The surface that the nanobody covered was a largely helical patch of a YdhG-like domain-containing protein from Lactobacillales, where acidic glutamates lay among aromatic and other nonpolar side chains. All structures and binding effects described here were model predictions, and experiments might show something different.

The target sequence was: MNTFTEFISAIEDPKHRARVEEVLTWVSETFPQLKTRIAWNQPMFTDHGTFIVGFSISKKHMAFTPEEAGISHFEDDLKAAKIDHTKGIVRMPWDQPFNYELLKQMIEFNIQDKAKIDKFWRPVKRT

The starting nanobody was: EVQLVESGGGLVQAGESLRLSCAASGSLEAYVTVGWYRQPPGKQREGVAAILNSGTINYAESVKGRFAISKANAKNTVYLQMNSLRPEDTAVYYCKVAKLLQSYWGQGTQVTVSS

The two are predicted to dock like this:
Amino acid sequence: MNTFTEFISAIEDPKHRARVEEVLTWVSETFPQLKTRIAWNQPMFTDHGTFIVGFSISKKHMAFTPEEAGISHFEDDLKAAKIDHTKGIVRMPWDQPFNYELLKQMIEFNIQDKAKIDKFWRPVKRT
Amino acid sequence: EVQLVESGGGLVQAGESLRLSCAASGSLEAYVTVGWYRQPPGKQREGVAAILNSGTINYAESVKGRFAISKANAKNTVYLQMNSLRPEDTAVYYCKVAKLLQSYWGQGTQVTVSS
């Protein structure tokens, strides 16, 4: 699959499909400088060639990743708000309202933090 | 493909209210977001308020509690009620509708708030 429209069209559940279209449209509208691409069959947004945020779905949730650094930066906020997450993704259950404020903050963080990164991914940091 | 025409702008004094309207030439239900943006003099265009098709409403922090967005789908019209206006609200206000990778803008309406 090569476009966001193809990704959305492949979603069988109409309510999940509508939410995904809403969230991806919202990112485009809120951050018009970001460019879209599909990688690993997932919709992604980039800035000057660097990865900012990517999205995926499962049976129970929509998920997004701001890379591990984005999750670790917001770790205390995620825990305080009891937001389901792993080291690499934030999970947004379909049966709950989507947390646009969190998504906005994570995208804003990555745009600023990665302003001078030319590679697609951040280097893995161990210290 | 859709045309948007804003109205209701003008010159007002600080503390007064205005109601902006945006008439669309087609159904607002065809779009995922419907919203208002503004461009203050000498500044970049910024988001003010938006309604998502889920019913979620987003406001810029600077207008929360003072502005209210609404829409009337039967009239293909979106509104912005602007209360307690301040001189910093002076801008050209634009209506916008969007769906994935497609968006359409109105021509804009001037709002000027004098102190």

Residues were numbered sequentially along each chain, without an antibody numbering scheme. At the start, the binder's Val32 in CDR1 rested against target Glu21, Glu22 and Thr25. Its CDR2 loop met target Glu22, Trp26 and Tyr100, while CDR3 reached target Phe4, Leu24 and Glu29. The binder's framework Tyr37 also hydrogen-bonded to that Glu29. Each step mutated the running best, initially this design, and was compared with it.

The first step combined Ser54 to Gly in CDR2 with Lys99 to Glu in CDR3, and was flagged as a possible loss of predicted affinity. Ser54 had hydrogen-bonded to target Glu22 through both backbone and side chain, while Lys99 had only grazed target Glu21 and Thr25. The variant could not be placed reliably on the target. Removing a hydroxyl and bringing a negative charge near Glu21 were both plausible costs, but the step could not separate them.

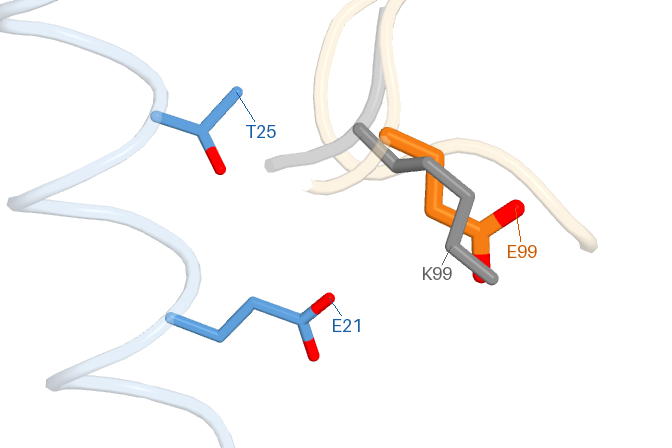
Lys99 to Glu, laid onto the earlier pose near target Glu21 and Thr25, with the old side chain gray, the new one orange and target residues blue. In every panel, a dashed line is a polar contact in that particular model; some don't hold up in repeat predictions, and the text doesn't count them.

Next came Thr56 to Ala with Asn58 to Glu, both in CDR2, which our calculations indicated disfavored complex formation. Thr56 had leaned on target Tyr100 and Asn58 had hydrogen-bonded to target Trp26, but the variant had no dependable pose. Alanine offered less surface for packing, and glutamate added negative charge against an already acidic patch. Either might have been responsible.

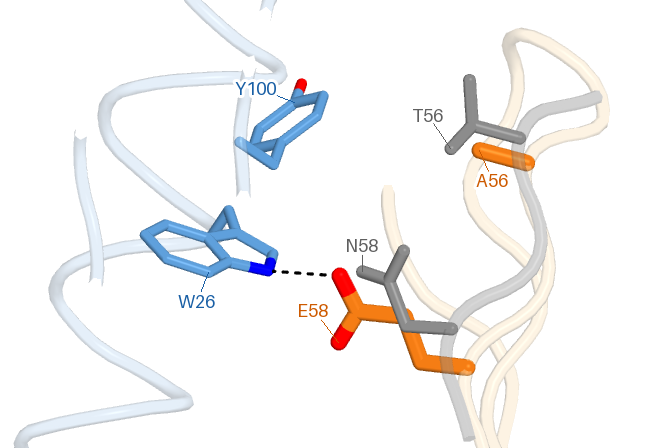
Thr56 to Ala and Asn58 to Glu, with target Trp26 and Tyr100.

Leu52 to Ile with Asn58 to Tyr, also in CDR2, gave a binder predicted to be looser than the running best. Leu52 had nestled against target Glu22, Trp26 and Tyr100. Isoleucine moved the side chain's branch closer to the backbone, while tyrosine replaced the small amide that had bonded to Trp26 with a large ring. No clear binding arrangement emerged, and neither mutation could be singled out.

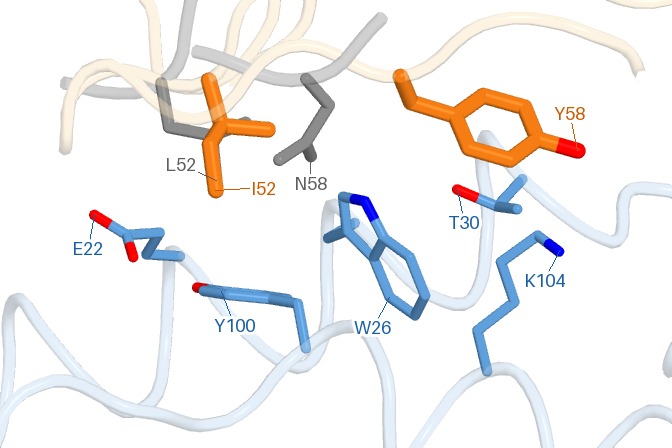
Leu52 to Ile and Asn58 to Tyr, near target Glu22, Trp26, Tyr100 and Lys104.

Leu100 to Phe, in the binder's CDR3, pointed to a possible drop in predicted affinity. The leucine had lain against target Phe4 and Leu24, and with phenylalanine the complex became uncertain. Both side chains were hydrophobic, so the difference probably came from size or shape, a flat, rigid ring being harder to accommodate.

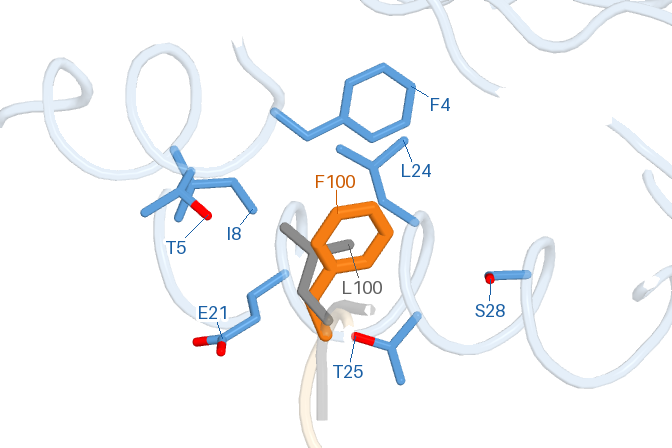
Leu100 to Phe, among target Phe4, Ile8, Glu21, Leu24 and Thr25.

For Asn53 to Ser in CDR2, the calculations indicated that complex formation was favored. Asparagine had hydrogen-bonded to target Glu22 through its backbone alone. Serine kept that bond and added one from its side chain, suggesting that its short reach put the hydroxyl where the carboxylate could accept it. The binder now held Glu22 with neighboring serines, and this variant became the running best.

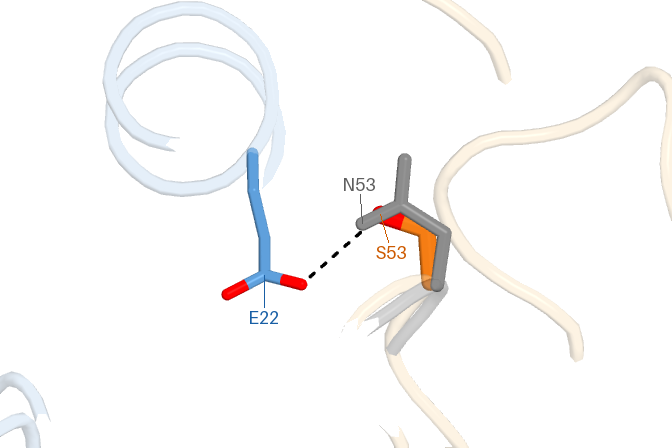
Asn53 to Ser, beside target Glu22.

Ser53 to Gly, at the same position, left the binder likely much looser in the prediction. Glycine had no hydroxyl to offer target Glu22, and the variant could not be positioned with confidence. The missing bond was probably only part of the cause, since asparagine had managed without it. Glycine's backbone freedom may also have unsettled the loop, and serine stayed.

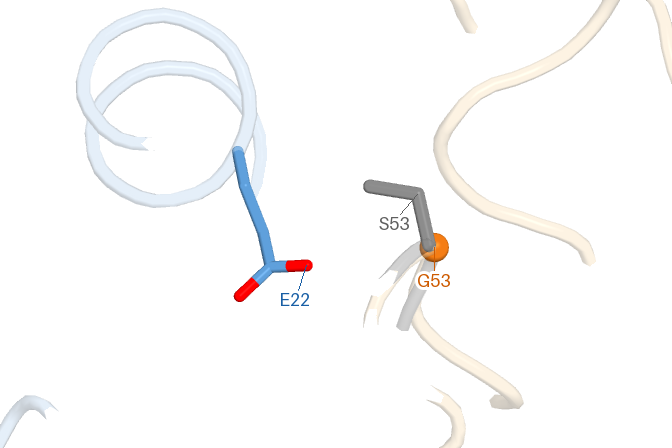
Ser53 to Gly, beside target Glu22.

Leu52 to Phe in CDR2 was flagged for a possible large loss of computed affinity. Leucine had fitted against target Glu22, Trp26 and Tyr100, whereas phenylalanine yielded no trustworthy pose. An aromatic ring might have seemed a natural partner for the target's two aromatic residues, but the result suggested that the space between them suited a smaller aliphatic side chain.

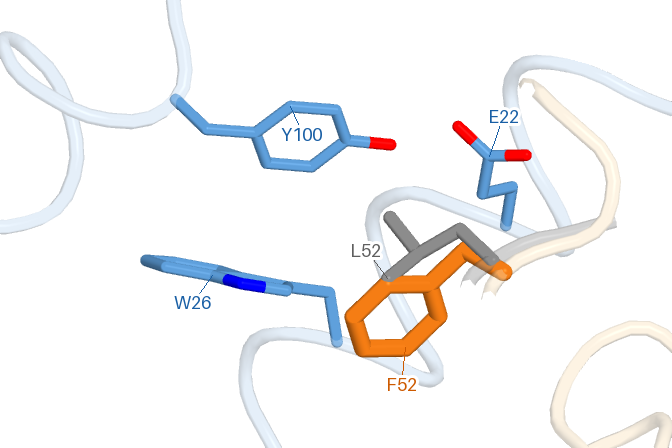
Leu52 to Phe, with target Glu22, Trp26 and Tyr100.

With Val32 to Pro in CDR1, our calculations indicated that complex formation was strongly favored. Proline lay against the same target residues as valine: Glu21, Glu22 and Thr25. The new contacts appeared elsewhere, as binder Thr33 settled against target Glu29 and binder Leu100 against target Glu21. Because proline's ring restricts the backbone, it may have held CDR1 in a shape that seated the surrounding residues better. It was carried into the running best.

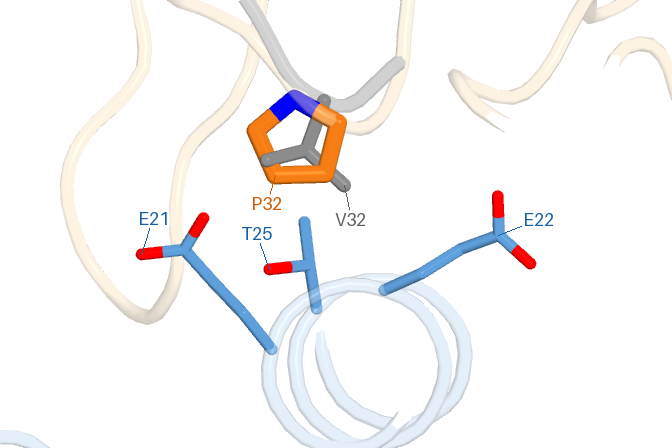
Val32 to Pro, against target Glu21, Glu22 and Thr25.

Ser54 to His in CDR2, together with Lys96 to Asn in CDR3, produced a binder predicted to be far looser than the running best. Ser54 had hydrogen-bonded to target Glu22, and Lys96 had lain along target Glu29 and formed a salt bridge with it. Histidine was much bulkier than serine, and asparagine was short and uncharged. No reliable complex was obtained, and with both glutamates' partners changed at once, the cost could not be apportioned.

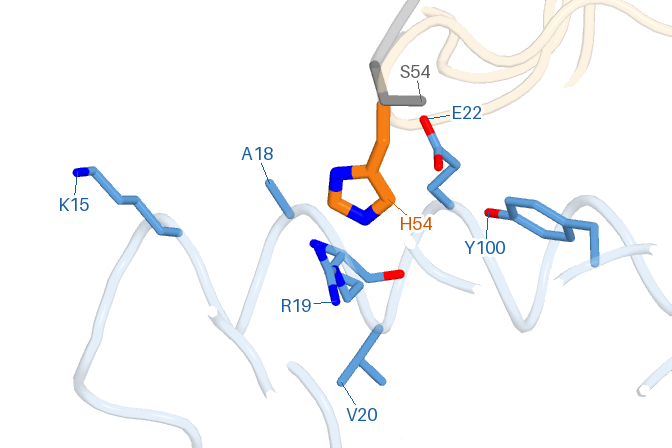
Ser54 to His, laid onto the earlier pose near target Ala18, Arg19, Glu22 and Tyr100.

Leu100 to Ile registered as a possible loss of modelled affinity. In the running best, this CDR3 leucine now touched target Ile8 and Glu21, and its backbone hydrogen-bonded to target Thr25. Isoleucine kept the bond and the Ile8 contact, but exchanged Glu21 for target Phe4 and Leu24. The neighboring binder Lys99 also stopped packing against Glu21. The altered shape seemed to draw the loop away from that glutamate, a cost that the new hydrophobic contacts apparently did not repay.

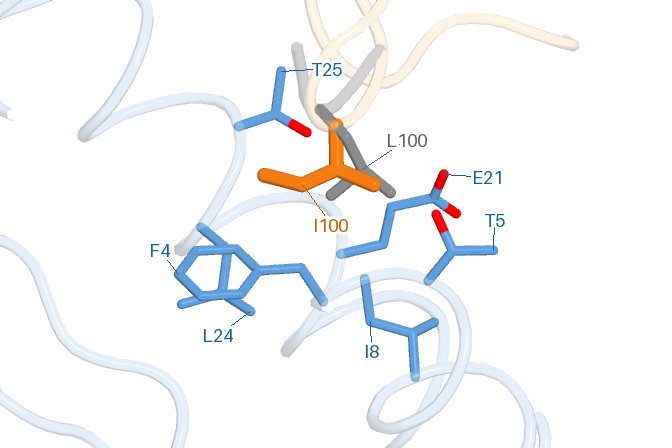
Leu100 to Ile, among target Phe4, Ile8, Glu21, Leu24 and Thr25.

The following step paired Thr56 to Val with Asn58 to Gln in CDR2, and the calculations indicated that it favored the complex. Valine only brushed target Tyr100, as threonine had by this stage. Glutamine preserved the hydrogen bond to target Trp26 and also packed against it, plausibly thanks to its extra methylene group. The visible change was thus at binder position 58, although neither mutation was tried alone. Both entered the running best.

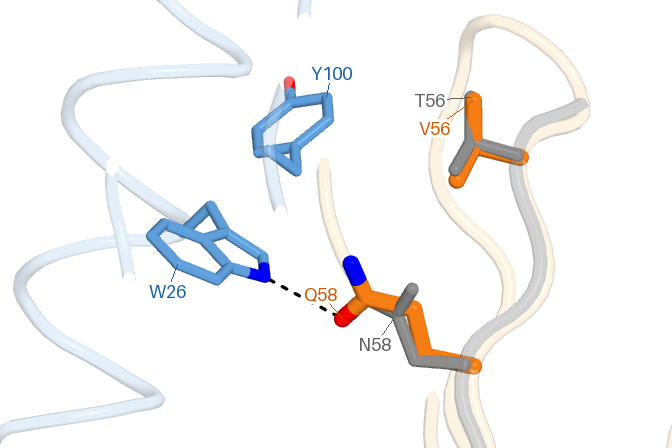
Thr56 to Val and Asn58 to Gln, with target Trp26 and Tyr100.

Thr33 to Ile in CDR1 with Lys99 to Arg in CDR3 gave a binder predicted to be on par with the running best. Isoleucine extended threonine's contact with target Glu29 to target Thr25 and Trp26, but binder Lys96 no longer packed against Glu29. Arginine reproduced the packing and salt bridge that Lys99 now made with target Glu21. The gains and losses may have canceled, and neither mutation was kept.

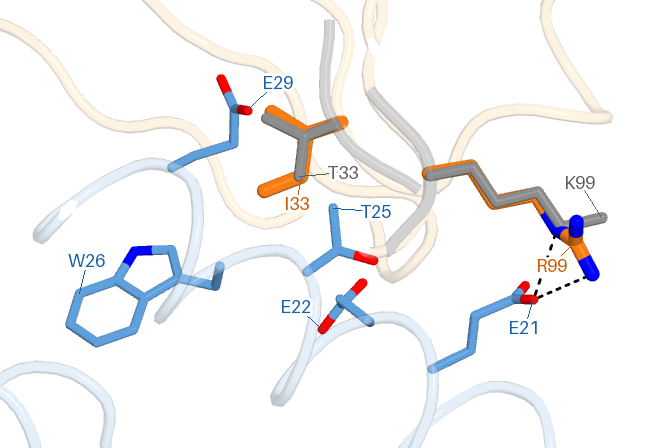
Thr33 to Ile and Lys99 to Arg, with target Glu21, Thr25, Trp26 and Glu29.

Gln58 to Trp in CDR2 was flagged as possibly lowering predicted affinity. Tryptophan gave up both the hydrogen bond and the packing with target Trp26, and made only glancing contact with target Lys104. Binder Thr33 and Lys96 also lost their packing against target Glu29. The large ring apparently could not occupy glutamine's place and disturbed the fit beyond its own site.

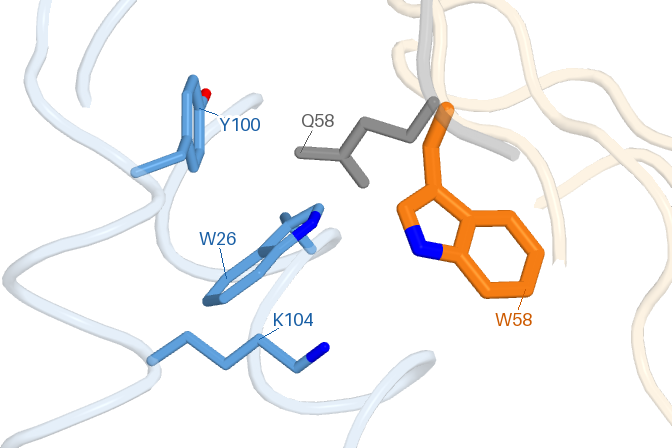
Gln58 to Trp, near target Trp26, Tyr100 and Lys104.

Our calculations indicated that Pro32 to Glu in CDR1 strongly disfavored complex formation. Proline had sat against target Glu21, Glu22 and Thr25, and its replacement left no credible pose. The mutation removed the backbone restraint and put a carboxylate beside two others. Since uncharged valine had been tolerated here without that restraint, charge repulsion was a likely contributor.

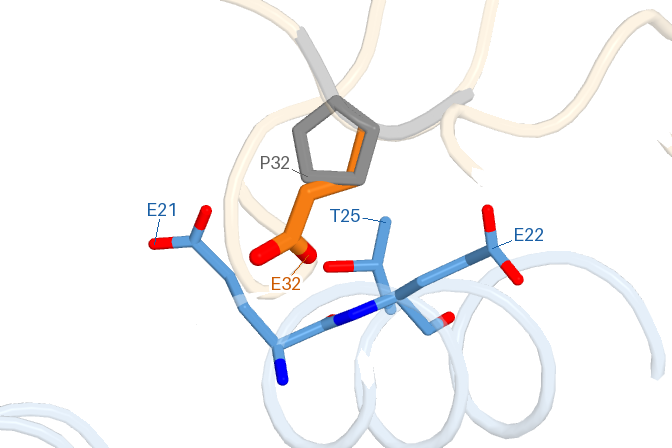
Pro32 to Glu, laid onto the earlier pose beside target Glu21, Glu22 and Thr25.

Leu100 to Tyr in CDR3 left the binder likely looser than the running best, according to the prediction. Tyrosine retained leucine's contacts with target Ile8 and Glu21 and the backbone bond to target Thr25. It even added a hydrogen bond to Glu21, while binder Leu101 reached target Thr36 on a strand. These contacts did not explain the loss, and showed that more interactions need not mean a better design.

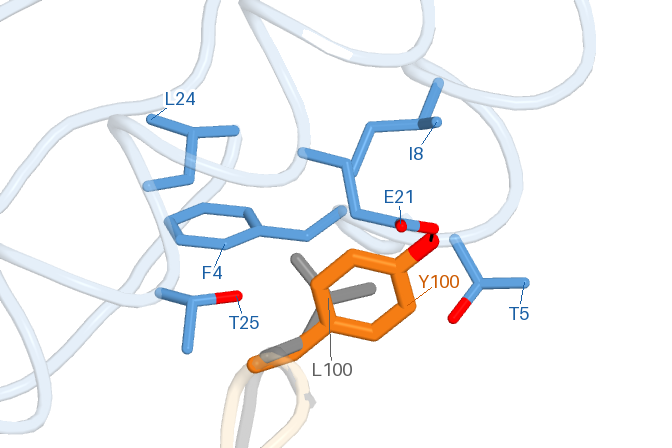
Leu100 to Tyr on the binder, among target Phe4, Ile8, Glu21, Leu24 and Thr25.

Leu100 to Phe was then tried on the current running best, and signaled a possible large loss of predicted affinity. This time a pose was obtained, preserving the contacts with target Ile8, Glu21 and Thr25 and again bringing binder Leu101 against target Thr36. The contacts offered no clear cause. A ring may have fitted poorly here, with tyrosine's extra hydrogen bond offsetting part of the cost.

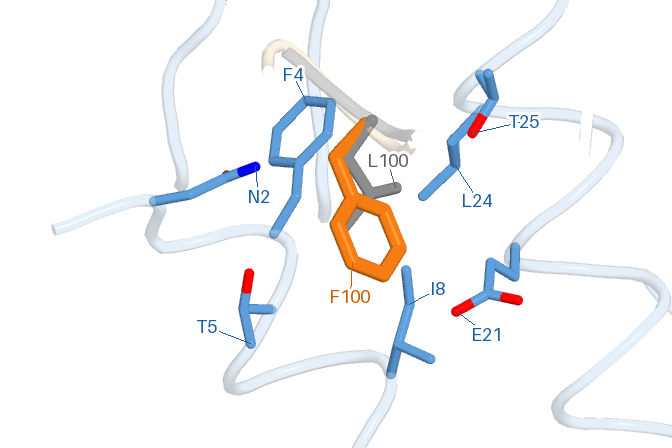
Leu100 to Phe, near target Asn2, Phe4, Ile8, Glu21, Leu24 and Thr25.

Lys99 to Arg, now made alone in CDR3, was calculated to be roughly neutral toward complex formation. Like lysine, arginine lay against target Glu21 and formed a salt bridge with it. Either long, positively charged side chain seemed able to serve, and the running best kept its lysine.

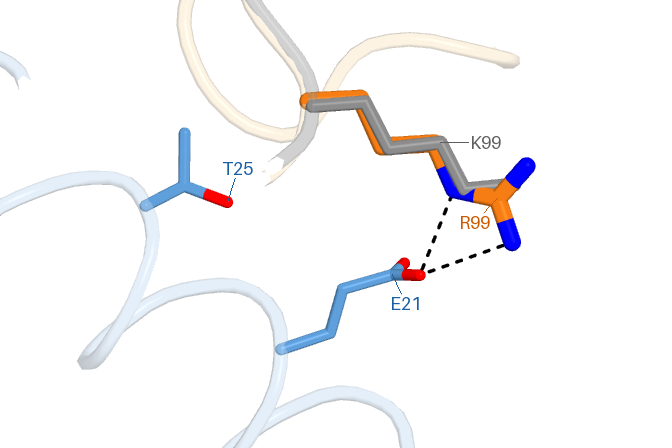
Lys99 to Arg, with target Glu21 and Thr25.

Leu52 to Tyr in CDR2 gave a binder expected to be much looser than the running best. Tyrosine still touched target Glu22 and Trp26 and gained a hydrogen bond to Trp26, but it lost leucine's contact with target Tyr100. Binder Gln58 also ceased to pack against Trp26. As with phenylalanine, the ring seemed too bulky for this site, and a new hydrogen bond did not compensate.

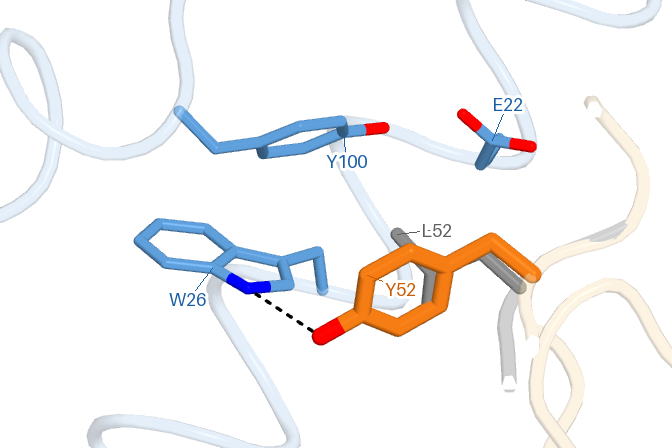
Leu52 to Tyr, with target Glu22, Trp26 and Tyr100.

The best design overall carried Val32 to Pro, Asn53 to Ser, Thr56 to Val and Asn58 to Gln. It had a confidently modelled interface and was predicted to bind far better than the starting nanobody.

Its sequence was: EVQLVESGGGLVQAGESLRLSCAASGSLEAYPTVGWYRQPPGKQREGVAAILSSGVIQYAESVKGRFAISKANAKNTVYLQMNSLRPEDTAVYYCKVAKLLQSYWGQGTQVTVSS

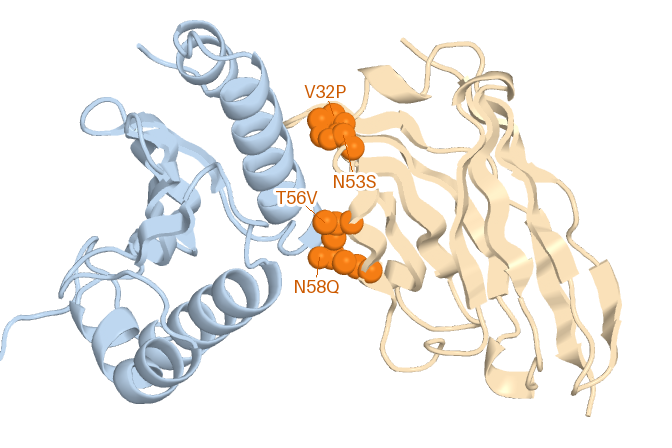
The whole final complex, with the target pale blue, the binder pale orange and the side chains that differ from the start as orange spheres.

Taken together, the predictions favored a binder that met the target's glutamates with hydrogen-bond donors and positive charges. Target Glu22 was served by the small hydroxyls and backbones of binder Ser53 and Ser54, target Glu21 by lysine or arginine at binder position 99, and target Glu29 by binder Lys96 and Tyr37. The roles of Ser54, Lys96 and Tyr37 rested mainly on their contacts, since none was mutated alone.

Around these polar contacts, the predictions favored a close fit: proline at binder position 32 against target Glu21, Glu22 and Thr25, leucine at 52 against target Trp26 and Tyr100, and leucine at 100 against target Ile8 and Glu21. Glutamine at binder position 58, introduced with valine at 56, offered target Trp26 both an amide and a packing surface. The changes to avoid were aromatic rings at binder positions 52, 58 and 100, isoleucine at 100, glycine at 53, and negative charge facing the target's glutamates, most clearly at binder position 32.